Side-chain replacements in a nanobody directed at citrate lyase holo-[acyl-carrier protein] synthase

The target is citrate lyase holo-[acyl-carrier protein] synthase from Desulfosporosinus.

Target sequence: MMKECTADELLAAREQRAVLIEQLLKRYNTPLLGMRVNYPGLKKTNTITVAMINEMSPVICTILSDKVRETLFTQGADGPAFYVAVDEGVWALKTLAIKIEEGHSLGRCLDLDVYNRSGSSISRQELGFSKRKCYLCEDYAHHCVRARRHSESEVIEYIEERFRKYR

Starting nanobody, numbered sequentially along the chain: QVQLVESGGALVQPGGSLRLSCAASGFTLKFYPMYWYRQAPGKEREWVAYINIAGTRTSYEDSVKGRFTISRDDARNTVYLQMNSLKPEDTAVYYCAKLTATLRGRLPDSWGQGTQVTVSS

The two are predicted to dock like this:
């Protein structure tokens, strides 16, 4: 196993997300944007999720431009993730995150969380946006998950096809 | 395509100084923390130095603290490692790196050629 460098010190909590988020917020006193692939199942670290995070991180940074204060890649049981400390208002950042999720060709495969300076995530409903839509139909995602309307393999096929077309 | 090209390595005497450069292309340097690693003959590659995006926070492996300084020039898409008070144990190939998501964690999946630093009398 390759020894981690300074990132290991930042990740002393052994890749625990809550501790990392708290440390970044304390260090920069900014909201955070967190990006993960909304991939089903237990094997969330795979060639697709890794490639999507790596391809979308520069896209996020280009959109945010000079407001980026820090970026960090993480890995854990819930797959690869990318965090950005952003010198921006929390509501503007959440609005942007939702627009990326809804407008970018890969956005429906991504989960862009926004954390305020206190570490709480900001919901779409707090800004008057509708709940997140299902990948495969026009119903809300939580309804499809609760009803188990789409198999894991159907969701994976959708993500893989979307990424193949993006590339 | 992402490329990191290291330069500035040389043969120097103990106590000497070198400045290494890392030219980045295929990505925008200013959005990433950057790292230096080194690999001595017969040893595993080891971390040397880190610099955050803003250039305001750095950290170093214990054996080089106070002797090495990492810096960045985002306008030139370049990272530097100033090495002072060089010792024979600093002899290694030096690599700069951008860590990303990988199947094995944050390790780069590939490395450039690096630049050879040799410290001997």
């Amino acid at each position: 196993m390759m020894k981690e460098c300074t990132a290991d010190e930042l990740l002393a909590a052994r890749e625990q997300r809550a501790v990392l988020i708290e440390q970044l917020l304390k260090r920069y006193n900014t909201p955070l944007l967190g990006m993960r692939v909304n991939y089903p199942g237990l094997k969330k670290t795979n060639t697709i999720t890794v490639a999507m995070i790596n391809e979308m991180s520069p896209v996020i940074c280009t959109i945010l431009s000079d407001k980026v204060r820090e970026t960090l890649f993480t890995q854990g049981a819930d797959g690869p993730a990318f965090y950005v400390a952003v010198d921006e208002g929390v509501w503007a950042l959440k609005t942007l995150a939702i627009k990326i999720e809804e407008g970018h060709s890969l956005g429906r495969c991504l989960d862009l969380d926004v954390y305020n300076r206190s570490g709480s995530s900001i919901s779409r409903q707090e800004l008057g946006f509708s709940k997140r839509k299902c990948y495969l139909c026009e119903d809300y995602a939580h309804h499809c998950v609760r009803a188990r309307r789409h198999s894991e393999s159907e969701v994976i096929e959708y993500i893989e096809e979307r990424f193949r077309k993006y590339r | 395509q992402v490329q990191l090209v290291e330069s500035g390595g040389a043969l120097v005497q103990p106590g000497g100084s070198l400045r290494l450069s890392c030219a980045a292309s295929g990505f925008t340097l200013k959005f990433y923390p950057m790292y230096w690693y080194r690999q001595a003959p017969g040893k595993e590659r080891e971390w040397v130095a880190y610099i955050n995006i803003a250039g305001t926070r750095t950290s170093y492996e214990d054996s080089v603290k106070g002797r090495f300084t990492i810096s960045r020039d985002d306008a030139r898409n370049t990272v530097y490692l100033q090495m002072n008070s060089l010792k024979p144990e600093d002899t290694a190939v030096y690599y700069c790196a951008k860590l990303t998501a990988t199947l094995r964690g944050r390790l780069p999946d590939s490395w450039g050629q690096g630049t050879q630093v040799t410290v001997s009398s």

All structures, and all judgments of whether binding rises, falls or holds, are computed rather than measured.

The first variant puts tyrosine in place of Leu103 and asparagine in place of Gly105 in the nanobody's CDR3. The leucine rests against target Asn46 and Thr47, while the glycine grazes target Gln75. The modelled interaction gets weaker, leaving the starting design as the incumbent. No reliable pose emerges, but tyrosine may be too large for the leucine's site.

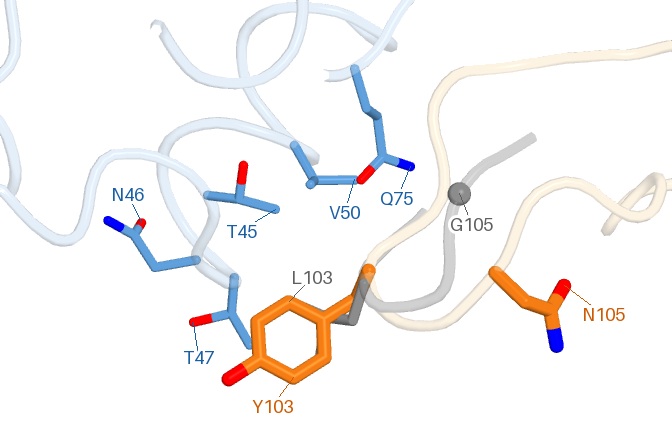
Tyr103 and Asn105 near target Asn46, Thr47 and Gln75, with old side chains gray, new ones orange and target residues blue. These views use one predicted model apiece and draw its polar contacts as dashes; the discussion ignores those that don't recur across predictions.

Glycine in place of Tyr35 comes with isoleucine in place of Leu99. The old residues lightly touch target Ala7 and Phe73, respectively. The calculation disfavors the pair and leaves its placement uncertain. Such faint contacts do not explain the loss.

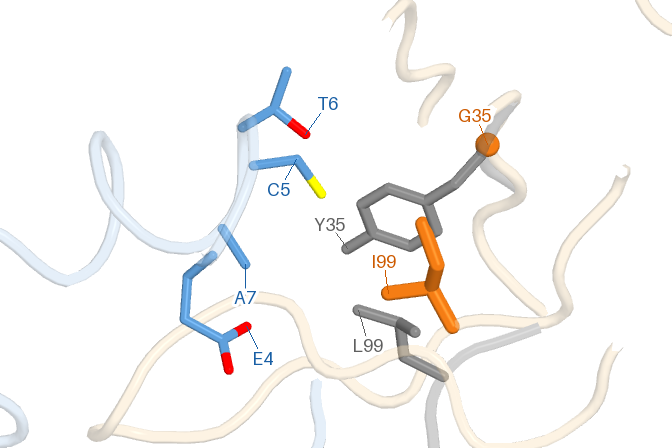
Gly35 and Ile99, laid onto the incumbent's pose near target Glu4 through Ala7.

Next, threonine replaces Ala101 and lysine replaces Arg106. The alanine touches target Val50 and hydrogen-bonds through its backbone to target Asn54; the arginine skims target Leu11. This variant is predicted to bind more weakly. With no dependable structure, the cause remains open.

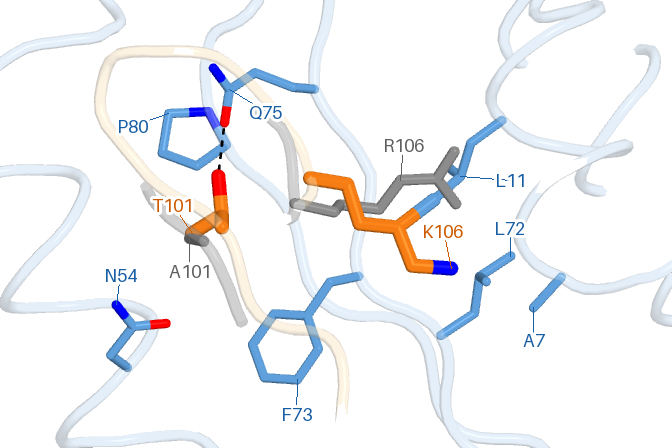
Thr101 and Lys106 with target Leu11, Asn54, Phe73 and Pro80.

Phenylalanine in place of nanobody Ile53, which lies against target Glu70 and Thr71, is paired with alanine in place of Leu103, the partner of target Asn46 and Thr47. The pair comes out behind in the prediction. Its contacts are unresolved, but crowding in CDR2 or lost packing in CDR3 could be responsible.

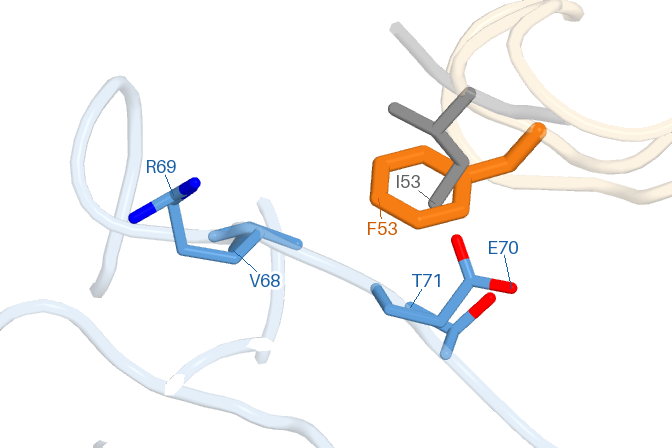
Phe53 beside target Val68, Arg69, Glu70 and Thr71.

Valine in place of Ala101 and phenylalanine in place of Leu103 alter the residues facing target Val50, Asn54, Asn46 and Thr47. Together they are expected to hurt binding. No trustworthy pose results, and the added bulk at either position may be to blame.

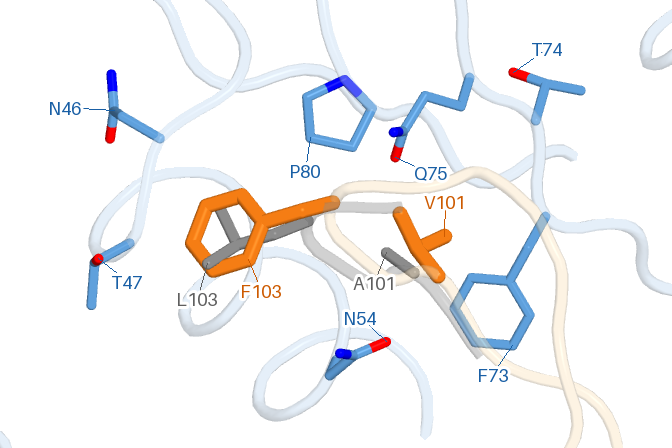
Val101 and Phe103 with target Asn46, Thr47, Asn54 and Phe73.

Another variant has tyrosine in place of Pro33, which brushes target Thr71, and histidine in place of Thr102, whose backbone bonds to target Gln75. Predicted binding weakens, with no settled arrangement. Either new ring might disturb the shape of its loop.

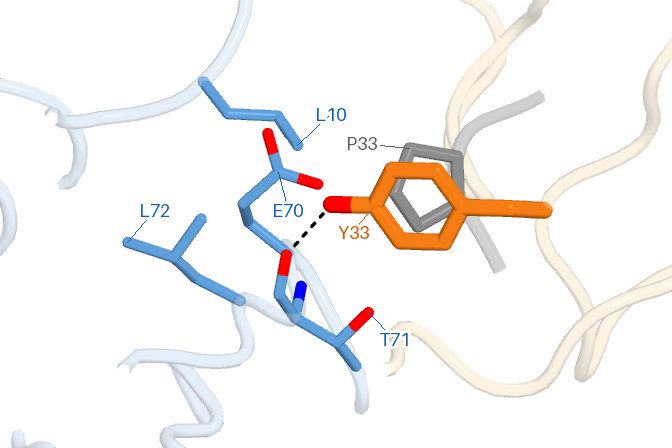
Tyr33 near target Leu10, Glu70, Thr71 and Leu72.

Valine then replaces Phe31, and phenylalanine replaces Thr102, the partner of target Gln75. Phe31 covers target Cys61, Thr62 and Ser65, and its backbone bonds to target Thr71. The variant is disfavored by the calculation and cannot be placed reliably. Valine probably covers less of that surface than a ring does, though the second replacement may also matter.

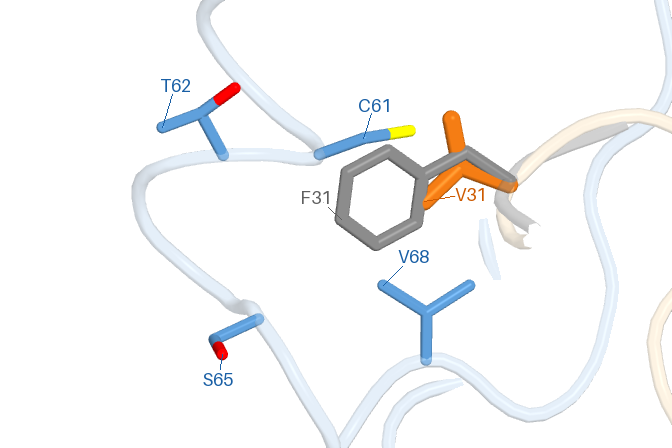
Val31, laid onto the incumbent's pose beside target Cys61, Thr62, Ser65 and Val68.

Tyrosine in place of Leu103 returns alongside phenylalanine in place of Arg106, changing the contact with target Asn46 and Thr47 and the faint one with target Leu11. The modelled interaction weakens and its geometry is uncertain. Both variants with Tyr103 have lost ground, suggesting that a ring fits this target loop poorly.

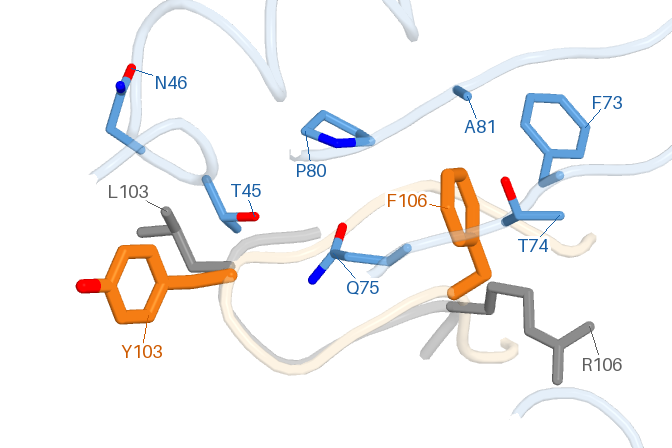
Tyr103 and Phe106 with target Thr45, Asn46, Phe73 and Thr74.

A triple replacement puts arginine in place of Tyr35, phenylalanine in place of nanobody Ile53 and glutamate in place of Arg106. The isoleucine sits on target Glu70 and Thr71, while the others just reach target Ala7 and Leu11. The variant falls behind in the prediction, without a credible pose. Bulk at position 53 is again a suspect, as are the altered charges.

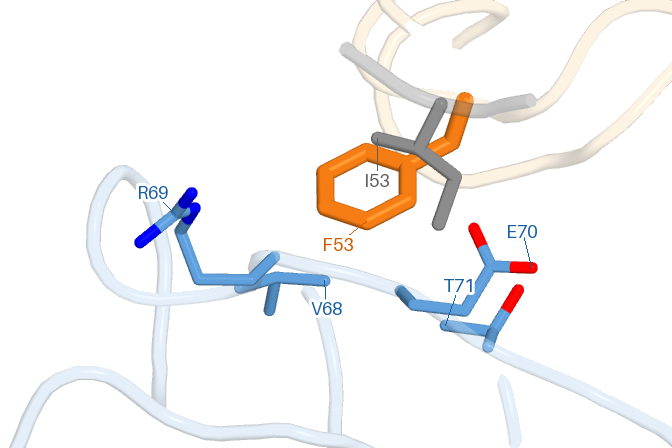
Phe53, laid onto the incumbent's pose beside target Val68 through Thr71.

Within CDR2, tryptophan replaces Tyr50, which hydrogen-bonds to target Glu70, and tyrosine replaces Ile53, which meets target Glu70 and Thr71. Weaker binding is predicted. The new contacts cannot be assigned, but two enlarged side chains may crowd the same target strand.

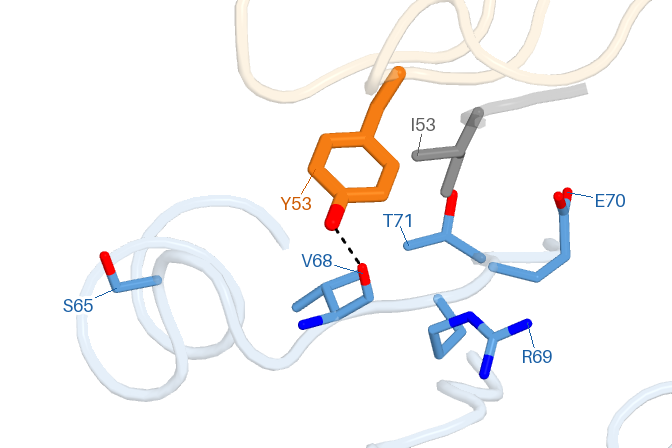
Tyr53 with target Ser65 and Val68 through Thr71.

Valines in place of Thr100 and Ala101 accompany glutamate in place of Arg106. The threonine grazes target Asn54 and Phe73, the alanine contacts target Val50 and Asn54, and the arginine skims target Leu11. Predicted binding is about unchanged, so the incumbent stays. In a shifted pose, Val101 keeps the backbone bond and nestles among target Val50, Ile53, Phe73 and Pro80. Glu106 meets target Phe73 and Thr74 and bonds to the backbone of target Gln75, while nanobody Trp47 leaves target Thr6. The added contacts bring no evident net benefit.

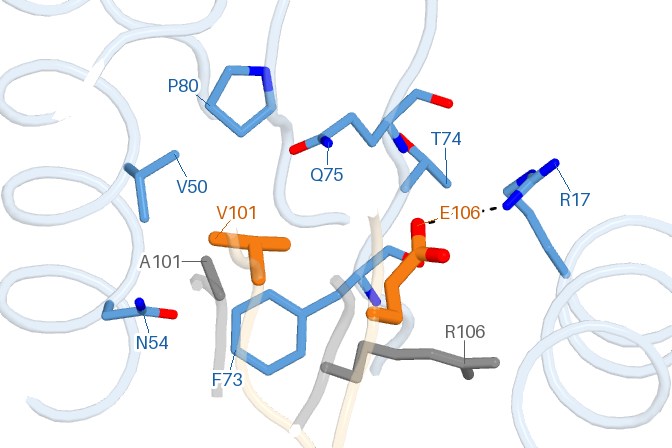
Val101 and Glu106 with target Val50, Asn54, Phe73, Thr74, Gln75 and Pro80.

Tyrosine in place of Phe31 and arginine in place of nanobody Ile53 change the residues lying on target Cys61, Thr62, Ser65, Glu70 and Thr71. The calculation disfavors this variant and gives no firm pose. There may be too little room for either the added hydroxyl or the long arginine.

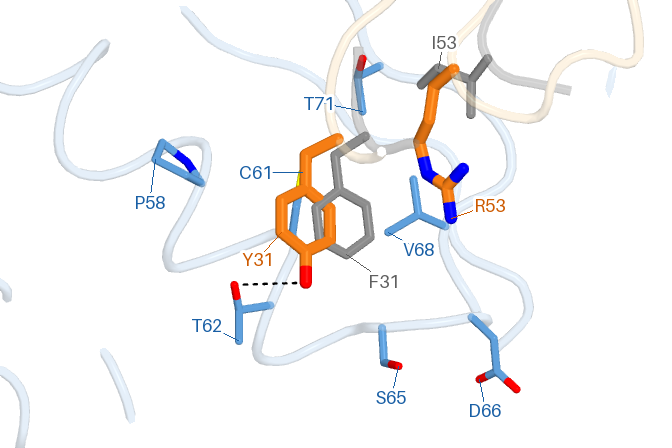
Tyr31 and Arg53 with target Cys61, Thr62, Ser65, Val68 and Thr71.

Arginine in place of Tyr35, a marginal neighbor of target Ala7, is combined with asparagine in place of Thr102, whose backbone bonds to target Gln75. The combination is expected to hurt, and its contacts are undetermined. Every variant lacking Tyr35 has fallen behind, so this ring may support the nanobody's own structure.

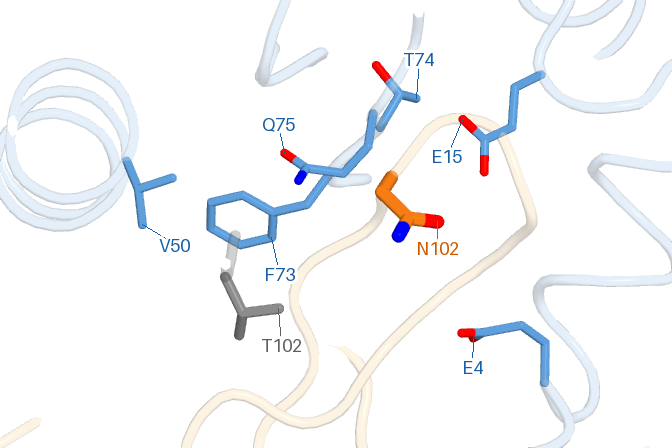
Asn102, laid onto the incumbent's pose near target Val50, Phe73, Thr74 and Gln75.

Asparagine in place of Thr102, at target Gln75, is next joined by arginine in place of Lys30, which has no consistent target contact. This variant is predicted to bind more tightly and becomes the incumbent. Arg30 bonds to the backbone of target Val68, and Asn102 retains the backbone bond to Gln75. As the pose shifts, nanobody Ile53 trades target Thr71 for Val68. Arginine's long reach and hydrogen-bond donors offer a plausible explanation, although neither replacement is tested alone.

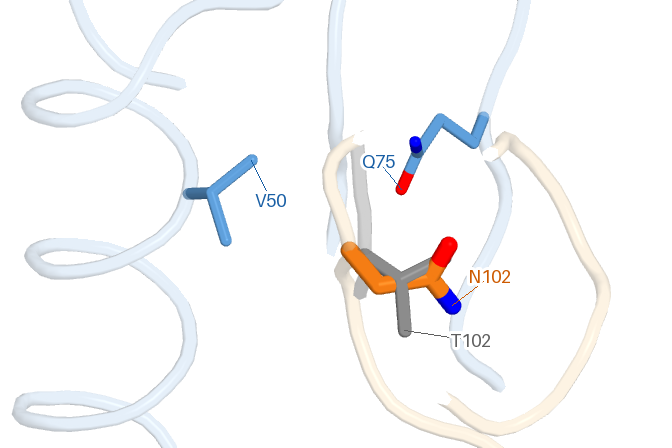
Asn102 with target Val50 and Gln75.

On this background, asparagine replaces nanobody Ile53, now against target Val68, Arg69 and Glu70, and valine replaces Ala101, which contacts target Val50, Ile53 and Asn54. The modelled interaction gets stronger, and both replacements carry forward. Asn53 hydrogen-bonds to the backbone of target Arg69 and Thr71 and to the Thr71 side chain, while Val101 extends its packing to target Phe73 and Pro80. The pose moves, bringing nanobody Pro33 onto target Phe73 and nanobody Tyr35 onto target Asp8, and breaking the bond from Tyr50 to target Glu70. A compact amide probably suits the strand's exposed polar groups, and valine may add useful nonpolar contact.

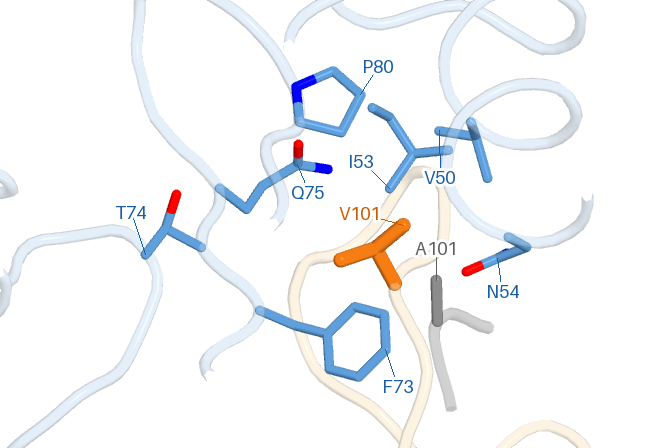
Val101 among target Val50, Ile53, Asn54, Phe73 and Pro80.

Alanine in place of Val101 and threonine in place of Asn102 restore starting residues, alongside tryptophan in place of Arg106. In the incumbent, Val101 touches target Val50, Ile53, Phe73 and Pro80, and Asn102 bonds to target Gln75. Arg106 now lies on target Asp8, Leu11 and Ala12, with a salt bridge to Asp8 and bonds to the target backbone at Leu11 and Phe73. The variant comes out ahead in the prediction and becomes the incumbent.

In the altered pose, Trp106 lies against target Ile53, Phe73 and Thr74 and bonds to the Thr74 backbone. Ala101 and Thr102 keep their backbone bonds, but the valine's packing disappears, as do the contacts of nanobody Tyr35 and Trp47 with target Asp8 and Cys5. The broad indole may outweigh these losses by covering part of the nonpolar patch that valine vacates.

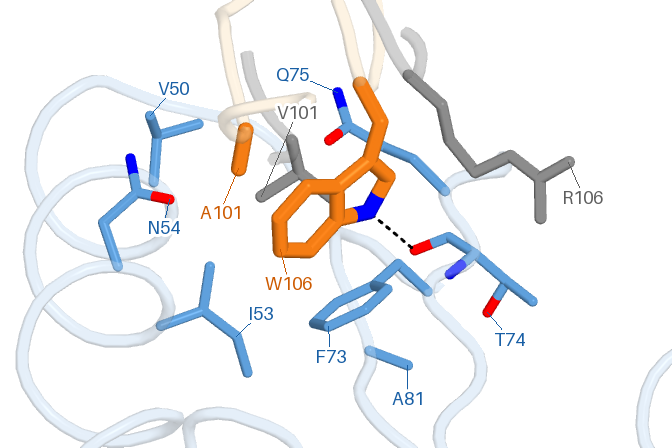
Trp106 and Ala101 with target Val50, Ile53, Asn54, Phe73 and Thr74.

Valine in place of Leu103 is paired with serine in place of Gly105. The leucine now spans target Thr45, Asn46 and Thr47, and the glycine brushes target Gln75. The pair is disfavored by the calculation. Val103 no longer reaches Thr45, and Ser105 only grazes target Glu4 and Gln75, although Ala101 regains target Val50. Valine may be too short for this loop, or the loss of glycine may restrict CDR3.

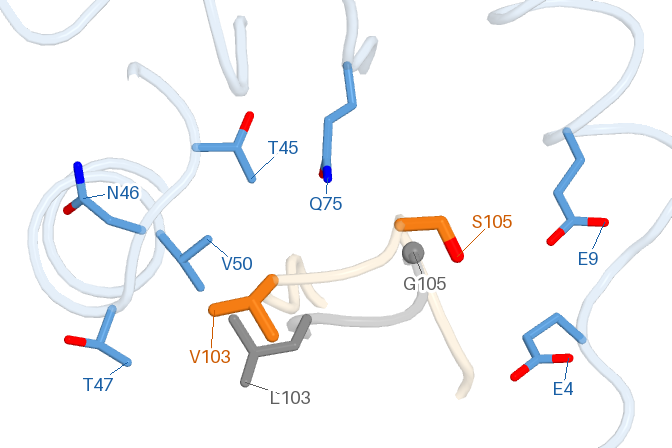
Val103 and Ser105 with target Glu4, Thr45, Asn46, Thr47 and Gln75.

The best design overall carries Arg30, Asn53 and Trp106 and is predicted to bind far more tightly than the start, with a confidently modelled interface.

Final nanobody: QVQLVESGGALVQPGGSLRLSCAASGFTLRFYPMYWYRQAPGKEREWVAYINNAGTRTSYEDSVKGRFTISRDDARNTVYLQMNSLKPEDTAVYYCAKLTATLRGWLPDSWGQGTQVTVSS

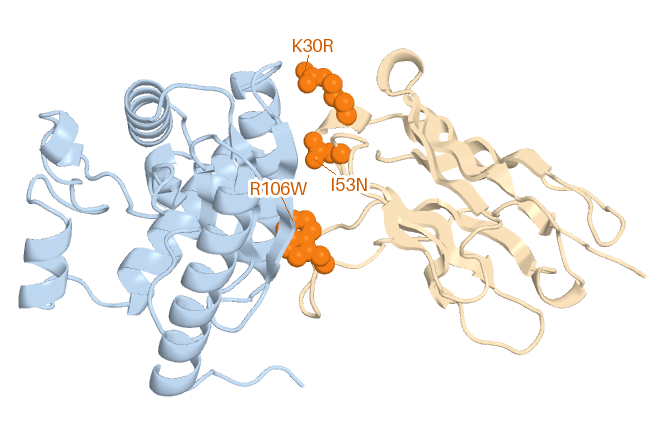
The final complex, with the target pale blue, the nanobody pale orange and side chains that differ from the start as orange spheres.

The predictions favor a binder that combines nonpolar packing with hydrogen bonds to the target's backbone. In CDR1, that means phenylalanine at 31 against target Cys61, Thr62 and Val68, and arginine at 30, which in the final model bonds to the backbone of target Ser65 and pairs with target Asp66. In CDR2, they favor a small amide at 53 beside target Arg69 through Thr71, with nanobody Asn52 and Arg57 engaging target Glu70. In CDR3, they favor compact residues at 101 and 102, whose backbones bond to target Asn54 and Gln75, leucine at 103 across target Thr45 through Thr47, and tryptophan at 106 on target Ile53, Phe73 and Thr74.

They disfavor variants with rings or arginine at nanobody position 53, rings at 102, or any of the tested replacements of Phe31, Tyr35 or Leu103. Because every variant changes several residues, these preferences for individual positions remain inferences.